# Side-chain replacements in an antibody against a Fusobacterium TPR protein

The target is a tetratricopeptide repeat (TPR) protein from Fusobacterium, or possibly one domain of it.

Target sequence: MENYSLAANYEKTGDYENAAKYYHKVITEENRRDTWIYKKAGAAFKKTRRYAEALDCYKKAKEFNGKSSSKEIDAEIAWLERKIK

Starting antibody Fv, numbered sequentially along each chain: VH: EVQLQESGPSLVKPSQTLSLTCSVTGDSVTSGLWSWIRKFPGNKLEYMGYISSSGSTNYHPSLKSRISITRDTSKNQYYLQLNSVTTEDTATYYCASRSKYVWGAGTTVTVSS VL: DIVLTQSPATLSVTPGDSVSLSCRASQSISMFLHWYQQKSHESPRLLIKYANELESGIPSRFSGSGSGTDFTLSINSVETEDFGMYFCQQVFLYPLTFGGGTKLEIK

Here is the predicted structure of the unmutated complex.
């Protein structure tokens, strides 16, 4: 079963520790590096209170979004920066 | 079982290009991520970069201007080229499967006049 | 780059001793840390994935713990074949980075 499918199933059932792990494996072991996958990993890290890791993921999501703006991504970054301080 | 073996010259002169080959058996270079890692004198390890299943690459930022990782799918091999070498590039070079965590035996390359 | 600091640099023990090796990350990396063993004239061998997952075929005397910035590799009752170098590796962000290593040697 692909890491993305595993992560999505874990997310659906509320196992965010494994969701974060398997979403991150899609990035680092399957070389998928785009806004969508970083947002999924970031959200899963956030659910497990791993705010520094979530912030890194959302910053990457913004980076891959290029010049396009995203209210969602910017809001998540702002929220996480406040939480970490 | 996945096996990797490095081959290439053991001595390269400064300013030349270092070229190494990794021969892979037991898996396809079109599946997973295939890495080059080097170990300097003093046991410091550096992750140099990878080539992916699609052929796209990711390089260590400090090497980006002089590194190239390529592959030949018909030979099931992938390659390292490191341009403009200096004595600081003297190291043991390893190829490795990122996805299977298997490393080659390593090949020592000395950069010297 | 994420810096991994391993301590001690050298650990001298007698077979039968239990030991702990430390790896500290310069930023939080969650569970994304691997442990490798490298003996003289051998390629690195994976011991532990993702902080605490024992790799298939590795003796159960090896275990890993930690999350975030502080990680530990534990060897319960060191055996003679365990002497060598131990490296941690972070797999959270590229470029992937390694610790400086801990040499486990016979006292």
């Amino acid at each position: 079963m692909e890491n993305y499918s595993l992560a999505a199933n874990y997310e659906k059932t509320g196992d965010y520790e494994n969701a974060a792990k398997y979403y991150h494996k899609v990035i680092t072991e399957e070389n998928r590096r785009d806004t969508w996958i970083y947002k999924k990993a970031g959200a899963a890290f956030k659910k497990t209170r791993r705010y520094a890791e979530a912030l890194d993921c959302y910053k990457k999501a913004k980076e891959f979004n290029g010049k396009s703006s995203s209210k969602e991504i910017d809001a998540e970054i702002a929220w996480l920066e406040r939480k970490i301080k | 079982e996945v096996q990797l073996q490095e081959s290439g010259p053991s001595l390269v002169k400064p300013s030349q290009t270092l070229s190494l080959t990794c021969s892979v058996t037991g898996d396809s270079v079109t599946s997973g991520l295939w890495s080059w890692i080097r170990k300097f004198p003093g046991n410091k390890l550096e992750y140099m970069g990878y080539i992916s299943s699609s052929g796209s690459t990711n390089y260590h930022p400090s090497l980006k201007s002089r590194i190239s990782i390529t592959r030949d799918t018909s030979k099931n091999q992938y390659y390292l080229q490191l341009n403009s070498v200096t004595t600081e590039d003297t190291a043991t070079y390893y190829c490795a499967s990122r996805s299977k965590y298997v490393w080659g035996a390593g090949t020592t390359v000395t950069v010297s006049s | 780059d994420i810096v991994l600091t391993q301590s001690p640099a050298t650990l001298s023990v007698t077979p039968g001793d239990s030991v702990s090796l430390s790896c500290r990350a310069s930023q939080s990396i969650s569970m994304f840390l691997h442990w490798y063993q490298q003996k003289s004239h051998e390629s690195p061998r994976l011991l532990i994935k993702y902080a605490n997952e024992l790799e298939s075929g590795i003796p159960s005397r090896f275990s890993g713990s930690g999350s975030g910035t502080d990680f530990t590799l534990s060897i319960n009752s060191v055996e003679t074949e365990d002497f060598g170098m131990y490296f941690c590796q972070q797999v959270f962000l590229y470029p992937l980075t390694f610790g400086g290593g801990t040499k486990l040697e016979i006292k």

All the structures and outcomes here are computed predictions, and none has been tested in the lab.

## Heavy L33A

Replacing heavy Leu33, in CDR-H1, with alanine is predicted to be very harmful. The leucine rests against the target's Glu29, and with only a methyl group in its place the antibody has no reliable modelled position on the target. Alanine is probably too short to supply that packing. The starting sequence remains the working design.

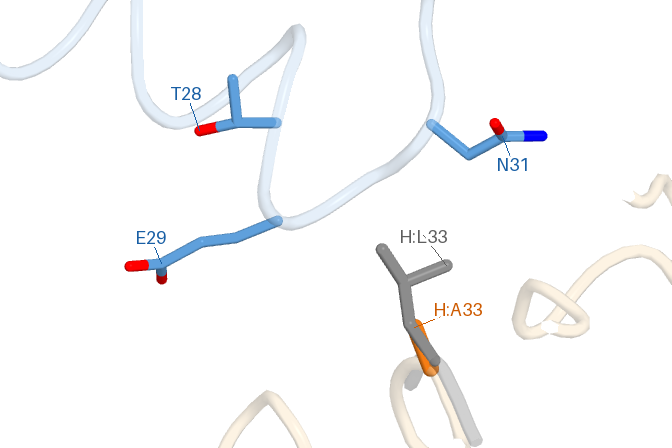
Heavy L33A laid onto the earlier pose near target Thr28, Glu29 and Asn31, with the old side chain in gray, the new one in orange and target residues in blue. These views use one predicted model apiece and draw its polar contacts as dashes; some don't hold up in repeat predictions, and the text doesn't count them.

## Light F92L

The light F92L mutant comes out far behind in the prediction. Phe92, in CDR-L3, lies against the target's His24, Phe45, Glu53 and Asp56, and its backbone hydrogen-bonds to His24. With leucine, the docking becomes uncertain. Leucine is hydrophobic too, so the likely problem is shape: a small, branched side chain cannot cover this patch as a flat ring does. Phe92 stays.

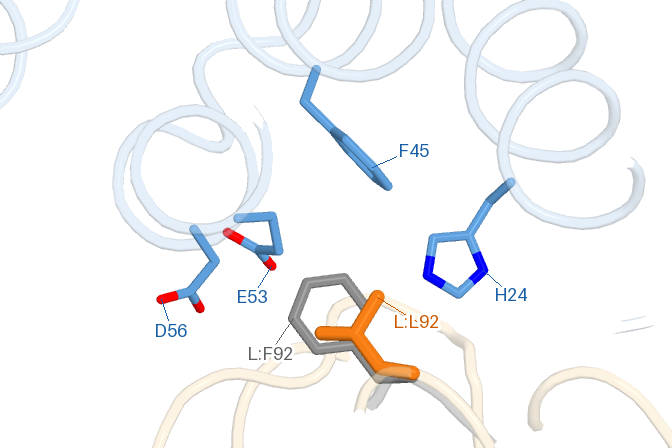
Light F92L laid onto the earlier pose, with target His24, Phe45, Glu53 and Asp56.

## Heavy N58S

Swapping heavy Asn58 for serine, in CDR-H2, is predicted to do a great deal of harm. The asparagine only grazes the target's Arg33, yet the mutant has no well-defined binding position. So faint a contact does not explain the result, and the replacement is dropped.

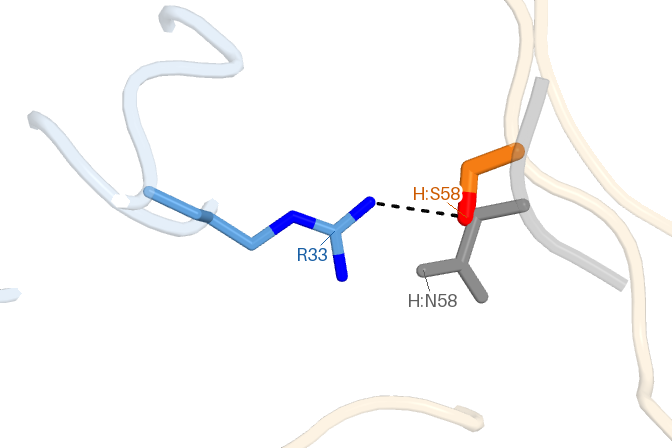
Heavy N58S beside target Arg33.

## Heavy R98T

With threonine for heavy Arg98, in CDR-H3, the design falls far behind in the prediction. The arginine just brushes the target's Thr28 and Glu29, while the mutant cannot be placed with confidence. Those marginal contacts offer little explanation, and the working design is unchanged.

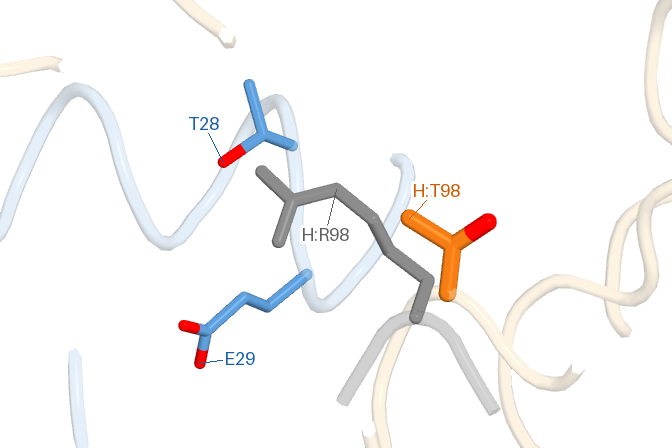
Heavy R98T with target Thr28 and Glu29.

## Light L93R

Changing light Leu93, in CDR-L3, to arginine is predicted to be helpful. The leucine hardly reaches the target's Asp56 and Lys60, whereas the arginine forms a salt bridge with Asp56. Light Gln27 loses its hydrogen bond to that same aspartate, but trading a neutral partner for an oppositely charged one plausibly accounts for the gain. This mutant becomes the working design.

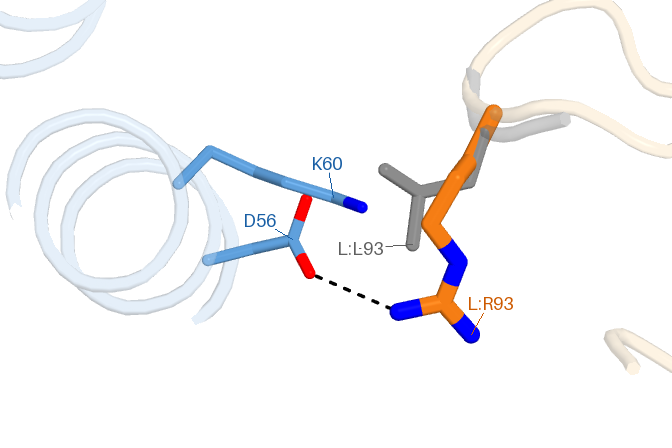
Light L93R with target Asp56 and Lys60.

## Heavy L33A

Made with light Arg93 in place, heavy L33A comes out far behind in the prediction. Here the leucine sits against both Glu29 and Asn31 of the target, and shortening it again leaves the complex without a dependable arrangement. The new salt bridge apparently cannot make up for lost bulk in CDR-H1, so Leu33 is retained.

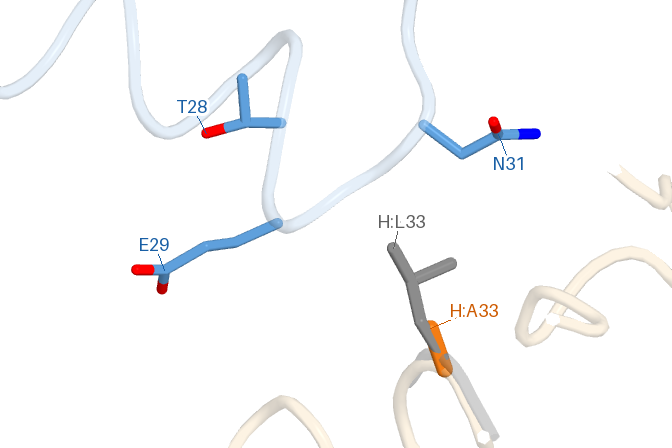
Heavy L33A laid onto the earlier pose, with target Thr28, Glu29 and Asn31.

## Light S30R

An arginine in place of light Ser30, in CDR-L1, is predicted to be very harmful. The serine nestles against the target's Glu53 and hydrogen-bonds to it through the backbone. The mutant yields no trustworthy docking. Although arginine complements a glutamate's charge, it may be too large for a spot where the backbone comes so close. The serine stays.

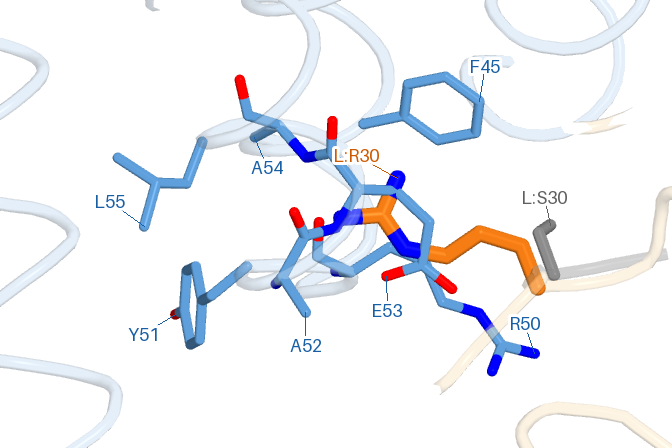
Light S30R laid onto the earlier pose, with target Phe45 and the stretch from Arg50 to Leu55.

## Heavy R98Q

Glutamine at heavy position 98 puts the design behind in the prediction. In the current working design, Arg98 makes a salt bridge with the target's Glu29. The neutral glutamine gives that up and only skims the target's Thr28. Losing the charge pair is the likely cost in this pose, and the replacement is not kept.

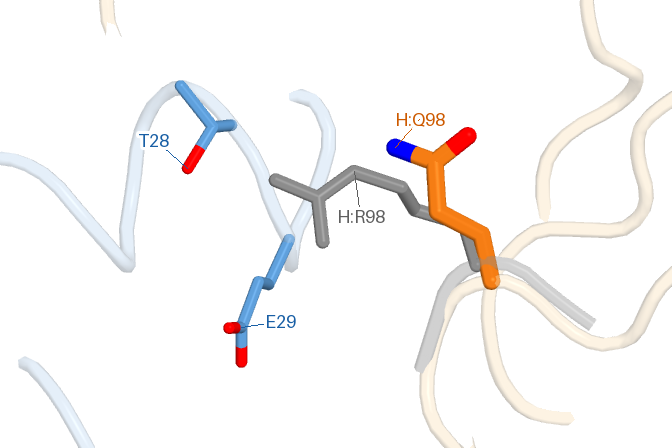
Heavy R98Q with target Thr28 and Glu29.

## Light Y94Q

Replacing light Tyr94, in CDR-L3, with glutamine is predicted to be very harmful. The tyrosine leans on the target's Thr28 and hydrogen-bonds to its backbone, and the mutant finds no convincing position. Glutamine can form hydrogen bonds, but it may need a ring's reach and rigidity to make this one. The working design stands.

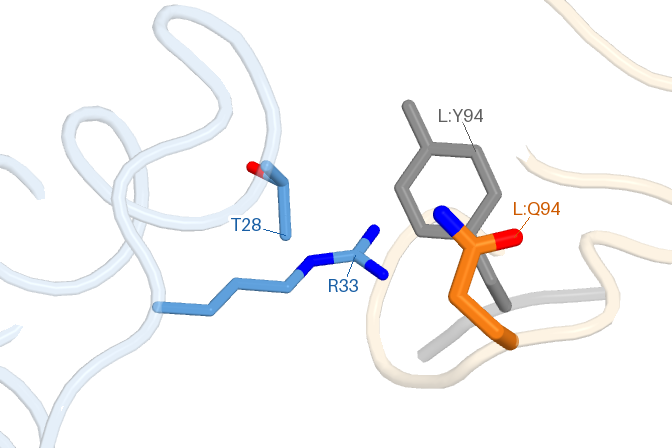
Light Y94Q laid onto the earlier pose, with target Thr28 and Arg33.

## Light Y94G

The light Y94G mutant lands far behind in the prediction. Glycine removes the side chain that packs and bonds at the target's Thr28, and the antibody's placement becomes uncertain. Added loop flexibility could compound the loss. This replacement is discarded.

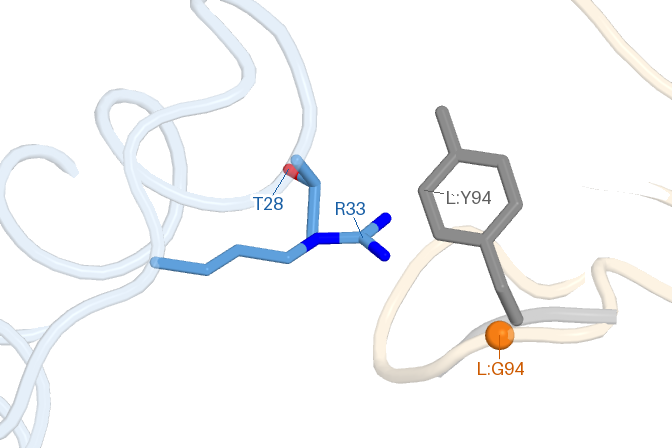
Light Y94G laid onto the earlier pose, with target Thr28 and Arg33.

## Light Y94M

Methionine at light position 94 is predicted to be very harmful as well. It offers hydrophobic bulk but no hydroxyl for the target's Thr28 backbone, and no clear complex emerges. Together, the replacements here suggest that this pose relies on tyrosine's combination of ring and hydrogen-bond donor. Tyr94 is kept.

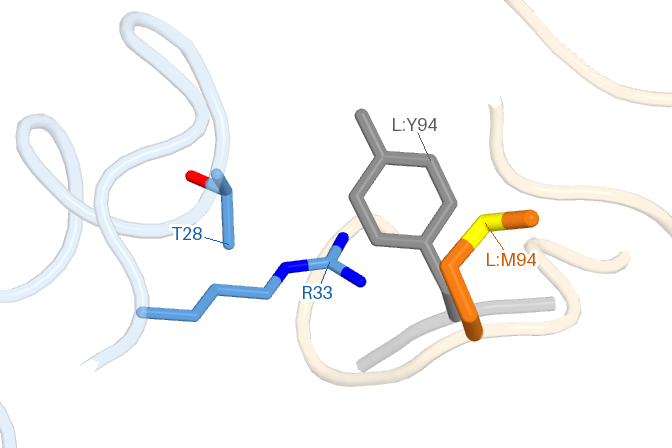
Light Y94M laid onto the earlier pose, with target Thr28 and Arg33.

## Light N52D and light R93P

Combining light N52D, in CDR-L2, with light R93P, in CDR-L3, brings the design out ahead in the prediction. Neither asparagine nor aspartate at position 52 has a lasting contact with the target. At position 93, the salt bridge to the target's Asp56 disappears, and proline packs against the target's Glu53.

The antibody also shifts on the target. Heavy Ser31 and the backbone of heavy Gly32 gain hydrogen bonds to target Asn31, while heavy Tyr50 loses both its bond and its packing there. Heavy Leu33 leaves target Glu29 and picks up Thr28.

Proline may stiffen its loop in a useful shape, and aspartate may suit the nearby lysine-bearing face of the target from a distance. Since the replacements arrive together, neither can take the credit alone. Both enter the working design.

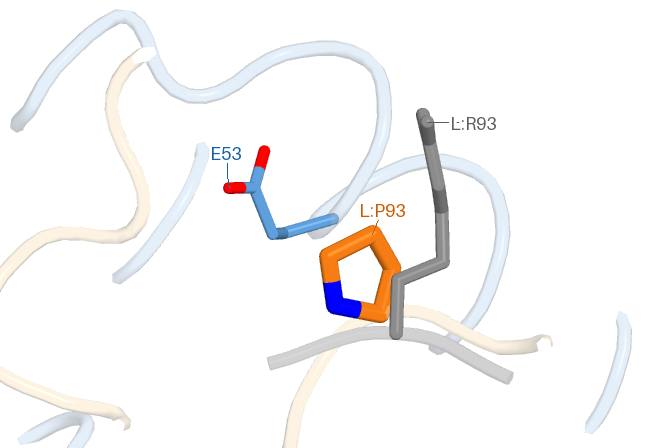
Light R93P with target Glu53, the old binder laid onto the new pose.

## Heavy R98Q

On this new background, heavy R98Q comes out far ahead in the prediction. After the shift, Arg98 has no salt bridge to the target's Glu29 and only grazes its His24 and Thr28. Glutamine makes no persistent contact at all, so the contacts alone do not explain the gain.

One possibility is that a bulky, charged side chain becomes a burden once it has no partner. That would fit the same replacement being harmful when there was a salt bridge to lose. Gln98 joins the working design.

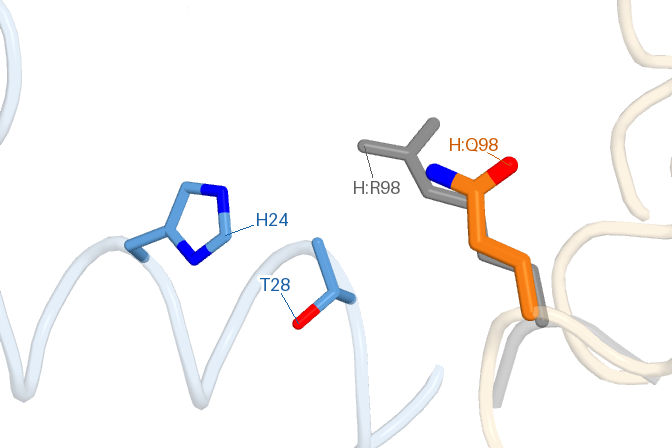
Heavy R98Q with target His24 and Thr28.

## Heavy S56N

Exchanging heavy Ser56 for asparagine, in CDR-H2, is predicted to be harmless, with no real gain. The serine has no consistent contact, and the asparagine just reaches the target's Glu63 and Phe64. A small polar swap at the rim seems to matter little, and the working design keeps serine.

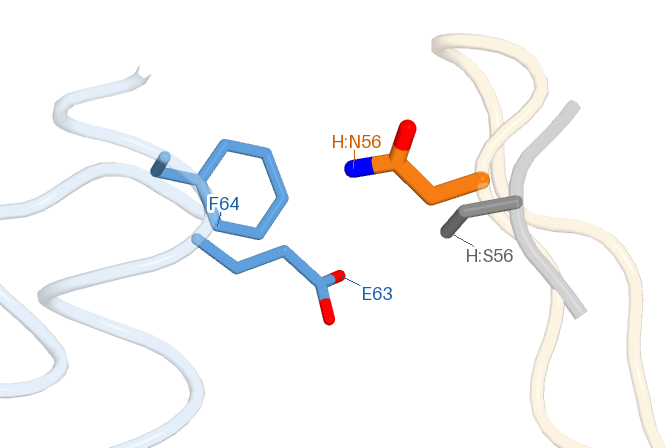
Heavy S56N with target Glu63 and Phe64.

## Heavy S56M and light I29R

The mutant pairing heavy S56M with light I29R falls far behind in the prediction. Methionine adds packing against the target's Glu63 and Phe64, where serine had none. In CDR-L1, Ile29 only brushes the target's Arg50; the arginine replacing it forms a salt bridge with the target's Glu53 but also brings its positive charge close to Arg50.

Repulsion could outweigh the new contacts, and the isoleucine may have been supporting its own loop. Neither replacement is tested alone, so the cause remains open, and both are dropped.

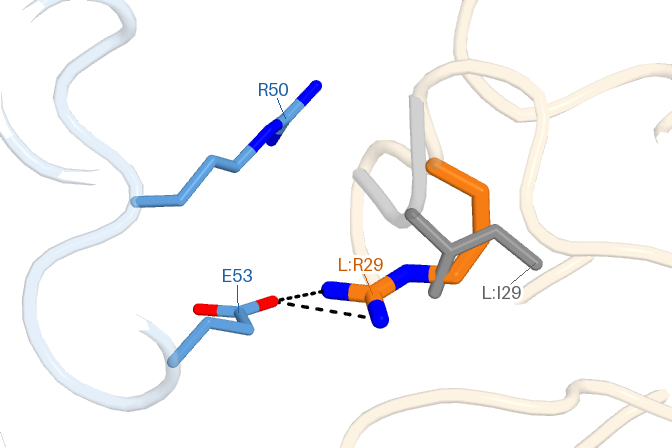
Light I29R with target Arg50 and Glu53.

## Heavy G32F

Phenylalanine in place of heavy Gly32, in CDR-H1, comes out about level in the prediction. It preserves glycine's backbone hydrogen bond to the target's Asn31, adds another to Arg33, and lies against Glu30 and Asn31. Heavy Ser99 also gains packing on target Glu29. The extra contacts bring no net benefit, perhaps because such a polar surface offers little to a hydrophobic ring. Glycine stays.

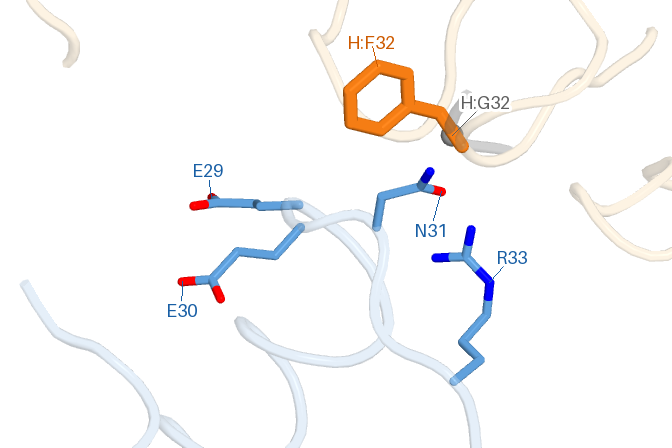
Heavy G32F with target Glu29, Glu30, Asn31 and Arg33.

## Heavy L33M

Replacing heavy Leu33 with methionine is predicted to be neutral. Leucine now packs against the target's Thr28 and Arg33, and methionine keeps only the Thr28 contact. Elsewhere, heavy Tyr50 and Ser56 gain hydrogen bonds to target Lys60, and light Glu53 gains packing against target Lys21. Set beside the alanine results in the earlier pose, this suggests that hydrophobic bulk matters more here than exact shape. The working design keeps leucine.

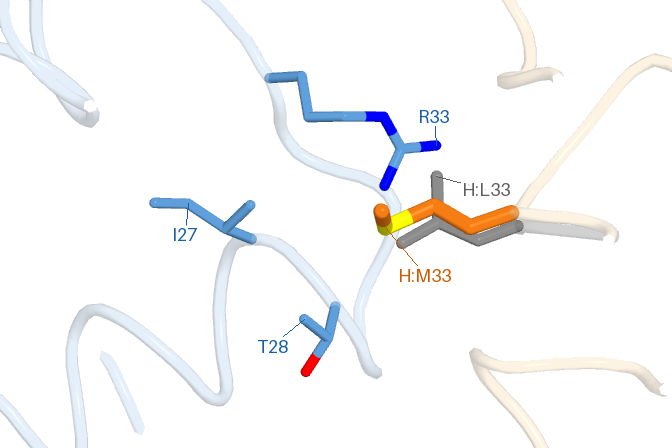
Heavy L33M with target Ile27, Thr28 and Arg33.

## The resulting design

The best design carries heavy R98Q, light N52D and light L93P, the proline having arrived by way of arginine. It comes out far ahead of the start in the prediction, with a confidently modelled interface.

Final sequence: VH: EVQLQESGPSLVKPSQTLSLTCSVTGDSVTSGLWSWIRKFPGNKLEYMGYISSSGSTNYHPSLKSRISITRDTSKNQYYLQLNSVTTEDTATYYCASQSKYVWGAGTTVTVSS VL: DIVLTQSPATLSVTPGDSVSLSCRASQSISMFLHWYQQKSHESPRLLIKYADELESGIPSRFSGSGSGTDFTLSINSVETEDFGMYFCQQVFPYPLTFGGGTKLEIK

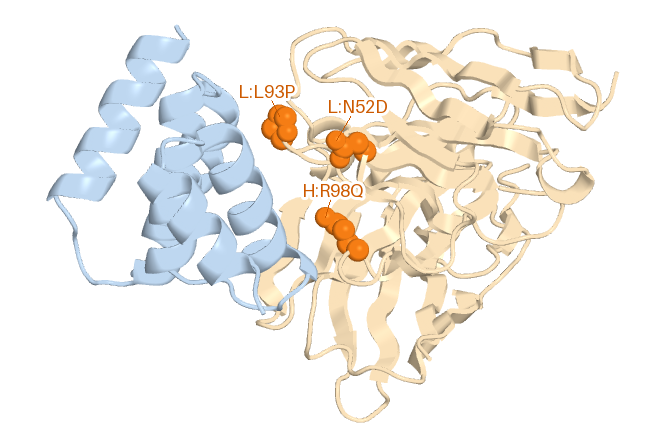
The whole final complex, with the target in pale blue, the binder in pale orange and side chains that differ from the start as orange spheres.

## What this target wants from a binder

The predictions favor aromatic rings against the target's helical face around His24 and Phe45. Light Phe32 and Phe92 both cover these residues, and light Tyr50 packs along target Lys21, His24 and Lys25. Next to them, light Pro93 rests on target Glu53, and light Glu53 supplies a negative charge for target Lys21 and Lys25.

Around the target's Thr28 and the loop bearing Asn31 and Arg33, the modelled interface pairs hydrogen bonds with a medium-sized hydrophobic side chain, leucine or methionine, at heavy position 33. Heavy Ser53 and the backbone of Gly32 bond to that loop, while heavy Ser99 bonds to target Thr28 and heavy Tyr101 to target Glu29. In this pose, neutral glutamine is favored over arginine at heavy position 98.

The predictions argue against shrinking heavy Leu33 or Asn58, giving up the rings of light Phe92 or Tyr94, and placing arginine at light position 30, though all of these were tested before the pose shifted. They also suggest caution with positive charge near the target's Arg50. Extra contacts alone do not ensure a predicted gain, and a charged side chain is best judged by whether it has a partner in the current pose.